Side-chain replacements in a minibinder against a DUF3862 protein

The target was a DUF3862 domain-containing protein from Agathobaculum faecis, possibly just one domain of it. The site lay mostly on its beta strands and neighboring loops, and the binder was an 89-residue miniprotein. Every structure and binding outcome here was predicted by computer, not measured.

Target sequence: MIIWLLWTSFSPFSSNIKDDGLVTLSEYNSIQNGMTYSEVIDIFGSDGENLSSVTIGDEQYHTEIYSWDGNGSLGANCNITFQGGKVVAKAQIGLE

Starting binder: SMSLEEVEKELKKLKKEIKERMKSGEGFTEKEAKDILKEIKEKVKLIKEIEKKEGIKPRNISLEIEPPNEESRATYVAQLLAFIGMLLQ

Backbone model:
């Protein structure tokens, strides 16, 4: 604990470093279409909350939408939509 | 002019209408899916105008979504439904 606090105090990184599970705008902006869920959580540092799971016909159209709490204004958050296991859409409000 | 509460009420109504139509299995045409996005964009614009008028710290709002096609209409509408939910938080 003390070593961590000293490291944080001397680091040029802000308190916005993604070790608390809150998504930053920078992390959100780095998400690209075609990324897998595993690649997204590697960037965000946490699992999302599943909002929706829908299969329409073939499994290649299986759609899942996940939400993450965000760093920024009160209630800042984002969601990422996966179709066939790959990012196809993203949205955010209030991330910084 | 509208209040933030009134815009939220309209978004809740839109969310309910979309959910009811999805449950019925009726589906959405490509035009209907695009019209839903247009309505949501108008509500986002109103939210930003109200926040500015009332001195509330403006929030950046972003949506990156591909236009719908024959195969993606249902997925597209599901994404819009989630976006409405995000705005209502």
């Amino acid at each position: 604990m003390i070593i961590w606090l000293l490291w944080t105090s001397f680091s040029p990184f802000s308190s916005n470093i993604k070790d608390d599970g809150l998504v930053t705008l920078s992390e959100y902006n780095s998400i690209q279409n075609g990324m897998t869920y595993s690649e997204v959580i590697d960037i965000f540092g946490s699992d999302g909350e599943n909002l929706s799971s829908v299969t329409i016909g073939d499994e290649q159209y299986h759609t899942e939408i996940y939400s993450w709490d965000g760093n920024g204004s009160l209630g800042a958050n984002c969601n990422i939509t996966f179709q066939g296991g790959k990012v196809v859409a993203k949205a955010q409000i209030g991330l910084e | 002019s509208m209040s933030l509460e009134e815009v939220e009420k309209e978004l809740k109504k839109l969310k309910k209408e979309i959910k009811e139509r999805m449950k019925s299995g009726e589906g959405f045409t490509e035009k209907e899916a695009k019209d839903i996005l247009k309505e949501i964009k108008e509500k986002v614009k109103l939210i930003k105008e109200i926040e500015k008028k009332e001195g509330i710290k403006p929030r950046n709002i972003s949506l990156e979504i591909e236009p719908p096609n024959e195969e993606s209409r249902a997925t597209y509408v599901a994404q819009l439904l989630a976006f409405i939910g995000m705005l209502l938080q």

In the starting model, the binder's strand and the loop before it paired with target K90, Q92 and G94 through backbone hydrogen bonds. Its third helix lay across target I56, T63, I65, Q83 and the stretch from A89 to I93. Each round tested one replacement in the parent, meaning the best design up to then.

Round 1 tried L87P in the third helix, where the leucine only grazed target I93. The variant showed a large loss in predicted affinity and was dropped. No reliable bound arrangement emerged. Proline lacks the amide hydrogen needed for helical hydrogen bonding, so it probably disturbed the end of this interface helix.

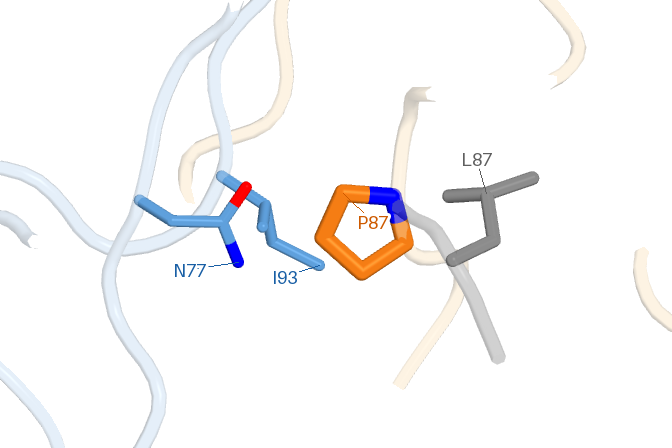
L87P beside target N77 and I93, with the old side chain gray, the new one orange and target residues blue. Dashes in these pictures mark polar contacts in a single prediction; the discussion ignores those that don't recur across predictions.

Round 2 tried L4M in the first helix, where the leucine had no lasting contact with the target. This made for a better predicted binder, and it became the parent. The methionine stayed off the interface too. Binder M86 picked up packing against target N77, but the contacts did not explain how this distant replacement helped.

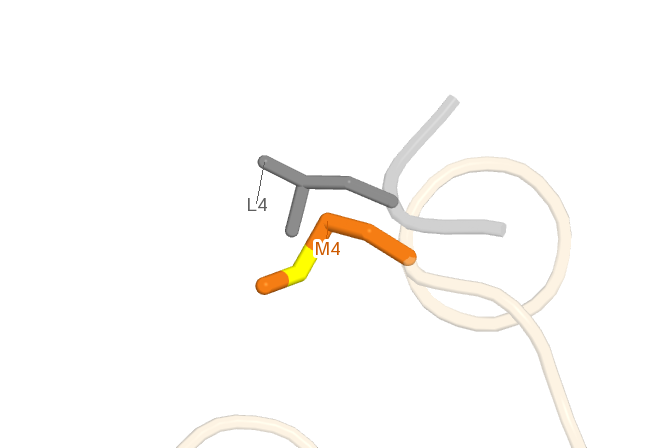
L4M, with no target residue near enough to draw.

Round 3 tried A78L in the third helix, where the alanine just brushed target I65. Modeled binding appeared essentially unaffected, so the parent stayed. The leucine packed against target I65, while binder T75 lost its packing on target Q83. The two changes may have offset each other.

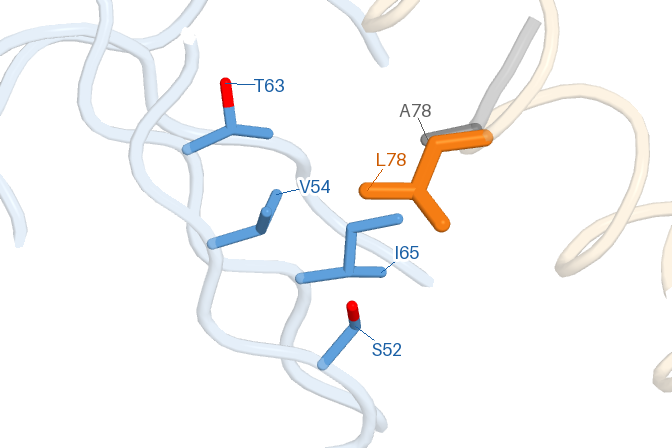
A78L with target S52, V54, T63 and I65.

Round 4 tried L63K in the binder's strand, where the leucine rested on target A91. Versus the parent, the variant was predicted to bind far more weakly and was discarded. The lysine still reached A91, but it likely put a charge in a nonpolar spot where shedding water was costly.

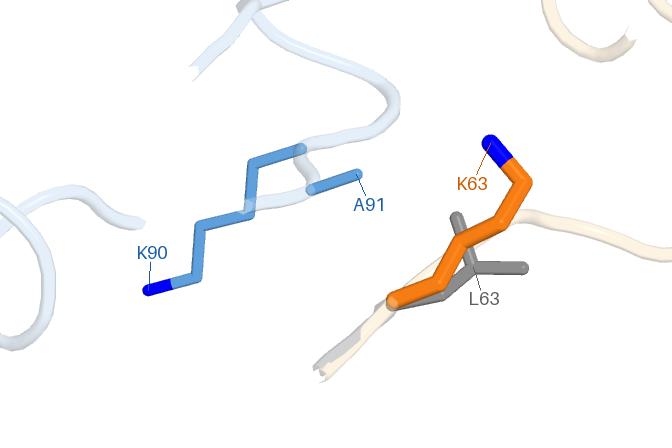
L63K with target K90 and A91.

Round 5 tried L63V, replacing the same leucine over target A91. The computed verdict was destabilizing for binding, though less so than with lysine, and leucine stayed. Valine kept the A91 contact, and binder M86 gained a backbone hydrogen bond to target N77. However, binder E66 lost its hydrogen bond to target N33, and binder T75 lost its hold on target Q83. Together, the two variants suggested that this position needed leucine's reach and shape as well as its nonpolar character.

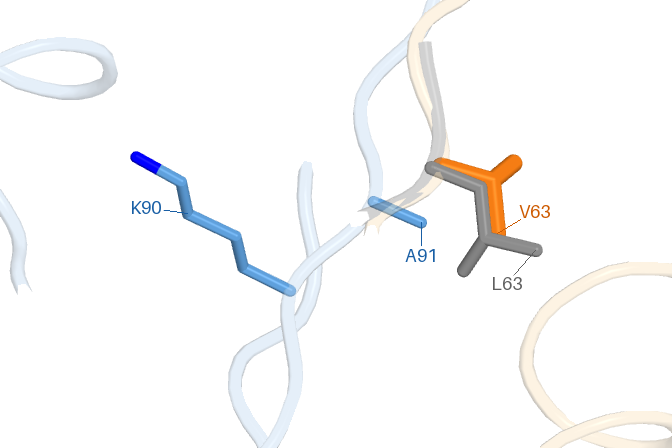
L63V with target K90 and A91.

Round 6 tried E64Y in the strand, where the glutamate packed against target K90 and paired with it backbone to backbone. Predicted affinity fell, and the replacement was rejected. Tyrosine kept both contacts, and binder E66 gained packing on target N33. Losing a negative charge beside the lysine may have mattered, although no salt bridge had been seen there.

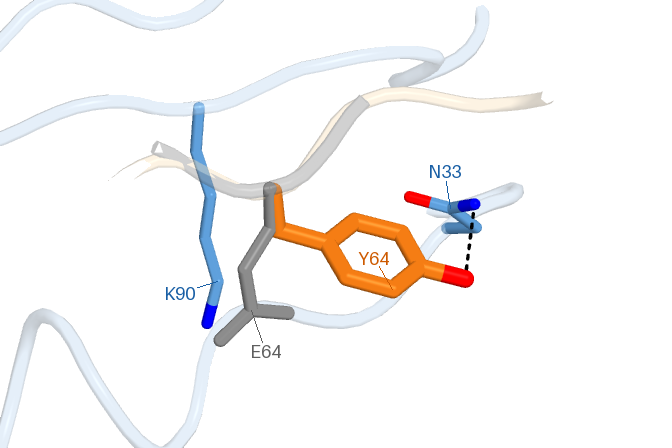
E64Y with target N33 and K90.

Round 7 tried Q79F in the third helix, where the glutamine hydrogen-bonded to target T81 and packed on both T81 and A89. The result was a better binder in the prediction, and it took over as parent. Phenylalanine gave up that hydrogen bond but covered target T81, A89, K90 and A91. Binder Q89 also lost a hydrogen bond to target N77. The small target alanines probably left a shallow nonpolar surface that a flat ring covered well enough to outweigh those losses.

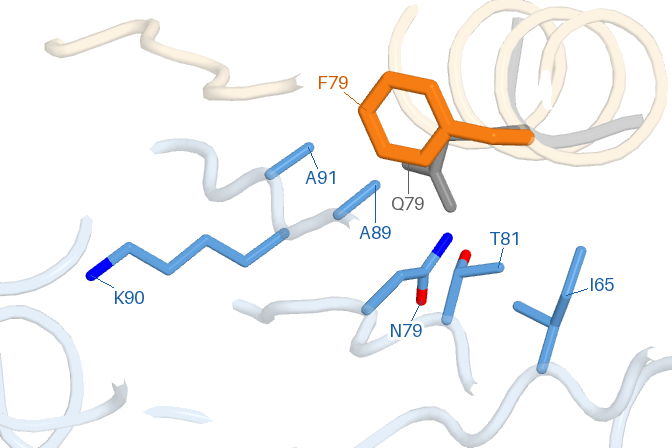
Q79F with target I65, N79, T81, A89, K90 and A91.

Round 8 tried A74I in the third helix, where the alanine sat against target I56. In the model it seemed to leave binding about where it was, and it was not kept. Isoleucine touched the same residue, while binder F79 slipped off target T81. The extra bulk apparently found nothing new to cover.

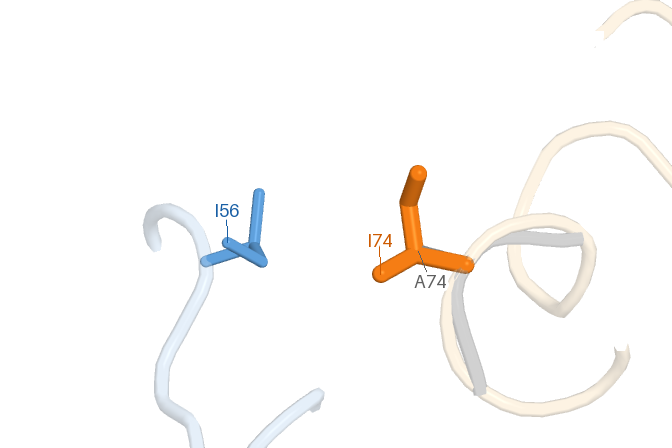
A74I with target I56.

Round 9 tried M86L in the third helix, where the methionine spread over target N77, C78, N79, A91, Q92 and I93. Variant and parent were predicted to bind about equally, so methionine remained. Leucine kept all but the two asparagines, while binder F79 lost target T81 and binder L87 lost target I93. Those contacts seemed dispensable as long as a nonpolar side chain filled the main patch.

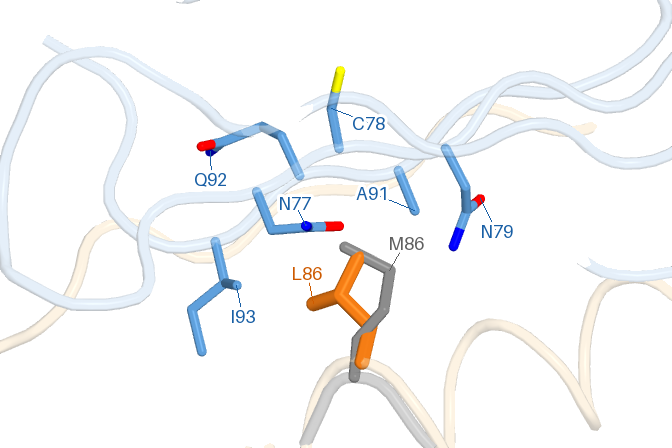
M86L with target N77, C78, N79, A91, Q92 and I93.

Round 10 tried I56L in a binder loop, where the isoleucine made no consistent target contact. The prediction was neutral for binding, and the parent stood. Leucine made none either, as one might expect of a conservative swap off the interface.

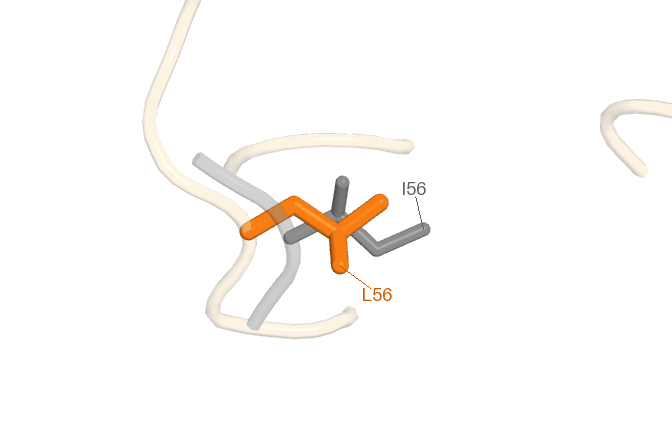
Binder I56L, with no target residue close enough to show.

Round 11 tried N60H in the loop before the strand, where the asparagine made hydrogen bonds involving the backbone with target Q92 and G94. Predicted affinity showed no real change, and the variant was set aside. Histidine preserved these bonds, added another to Q92 and packed on target L25. Backbone pairing, which both residues supplied, probably did most of the work here.

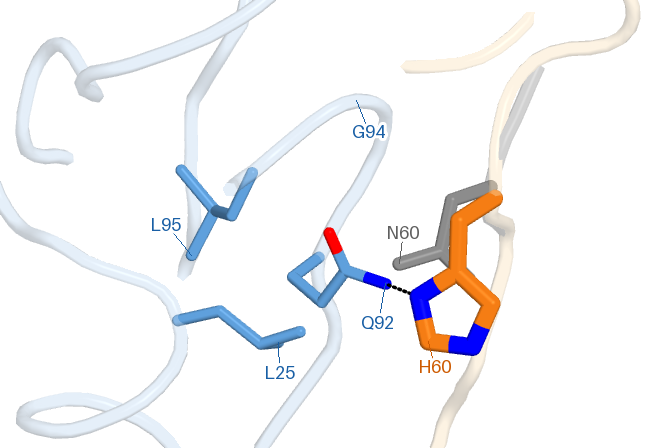
N60H with target L25, Q92, G94 and L95.

Round 12 tried A78L again, now in the parent carrying F79, where the alanine lightly touched target T63 and I65. It made for a better predicted binder and became the new parent. The leucine packed on target T63, while binder F79 lost target T81. Since this parent differed from that of round 3 only by Q79F, the neighboring ring may have changed how the leucine settled onto the sheet.

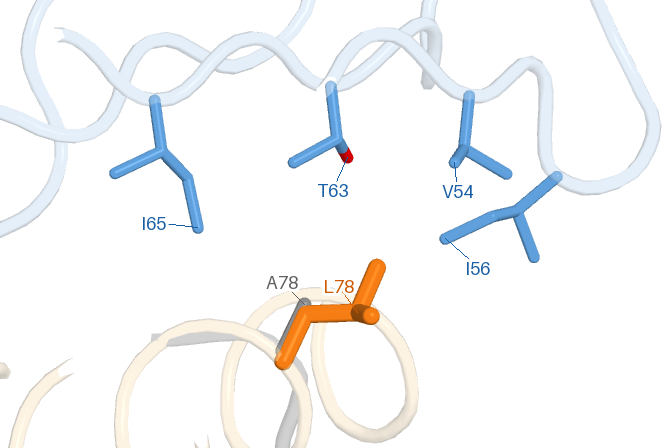
A78L with target V54, I56, T63 and I65.

Round 13 tried A82H in the third helix, where the alanine packed against target I65. Modeled binding appeared much the same, so alanine stayed. Histidine reached target L51 as well as I65, and binder L78 gained contact with target I65. There was apparently room for a ring, though partly burying a polar one may have canceled any benefit.

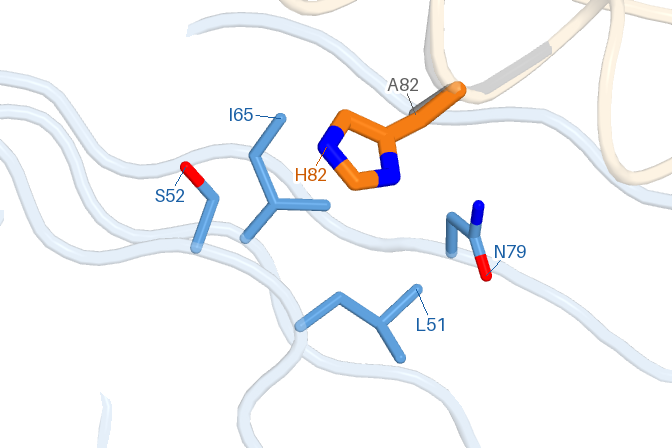
A82H with target L51, S52, I65 and N79.

Round 14 tried S3T near the binder's N terminus, where the serine had no persistent target contact. The variant was predicted to bind like the parent and was not adopted. Threonine also stayed clear, presumably leaving its extra methyl group nothing on the target to cover.

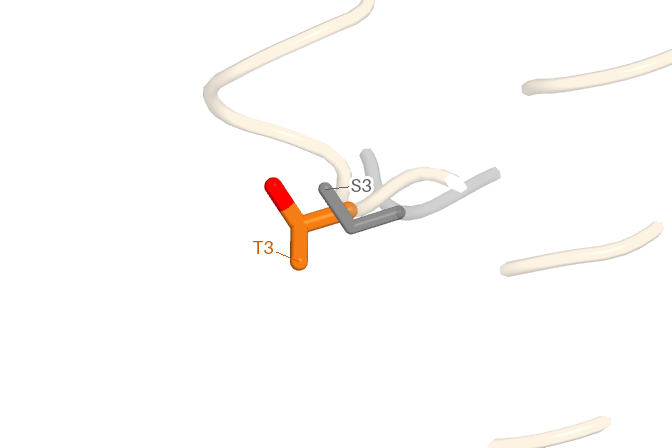
S3T, with no target residue within drawing range.

Round 15 tried E42K in the second helix, where the glutamate did not regularly touch the target. The computed verdict was neutral, leaving the parent in place. Lysine formed no stable contact either, so the charge reversal was probably too remote to matter.

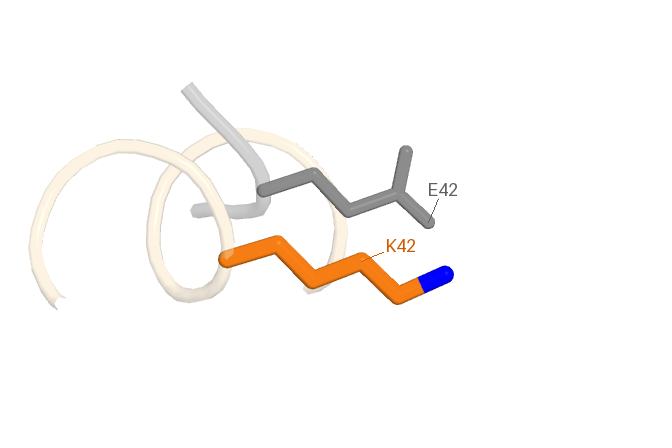
E42K, with no target residue nearby to display.

Round 16 retried A74I, now with L78 present and the alanine still against target I56. Predicted affinity was again about unchanged, and the parent was retained. Isoleucine packed on target I56, and binder L78 gained contact with target V54. As before, the position seemed to tolerate bulk without rewarding it.

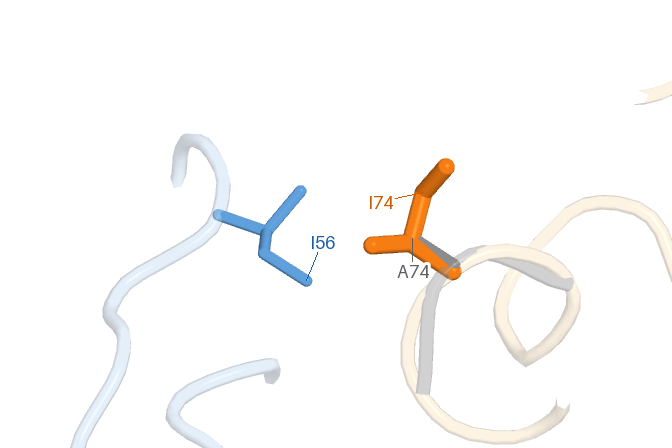
A74I against target I56.

The best design overall came from round 12 and carried L4M, Q79F and A78L. It was predicted to bind far better than the start, with a confidently modeled interface.

Final binder: SMSMEEVEKELKKLKKEIKERMKSGEGFTEKEAKDILKEIKEKVKLIKEIEKKEGIKPRNISLEIEPPNEESRATYVLFLLAFIGMLLQ

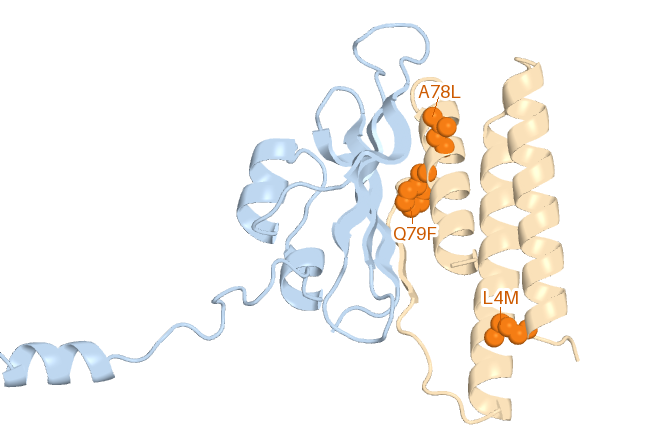
The final complex, with the target pale blue, the binder pale orange and side chains that differ from the start as orange spheres.

For this target, the predictions favored a binder strand and its preceding loop paired with target K90, Q92 and G94, alongside a helix laying nonpolar side chains on the sheet. In the strand, they preferred leucine at binder 63 over target A91 and glutamate at binder 64 beside target K90. In the helix, they favored phenylalanine at binder 79 across target A89 to A91 and, with that ring present, leucine at binder 78 on target T63. Methionine or leucine served at binder 86, and alanine sufficed at 74 and 82. Binder I61, T75 and F83 also sat in the interface but were never varied, and methionine at binder 4 was favored for no clear reason.

The models argued against proline at binder 87, lysine or the shorter valine at 63, and tyrosine at 64. Extra contacts alone, as with histidine at binder 60 or 82, brought no predicted gain.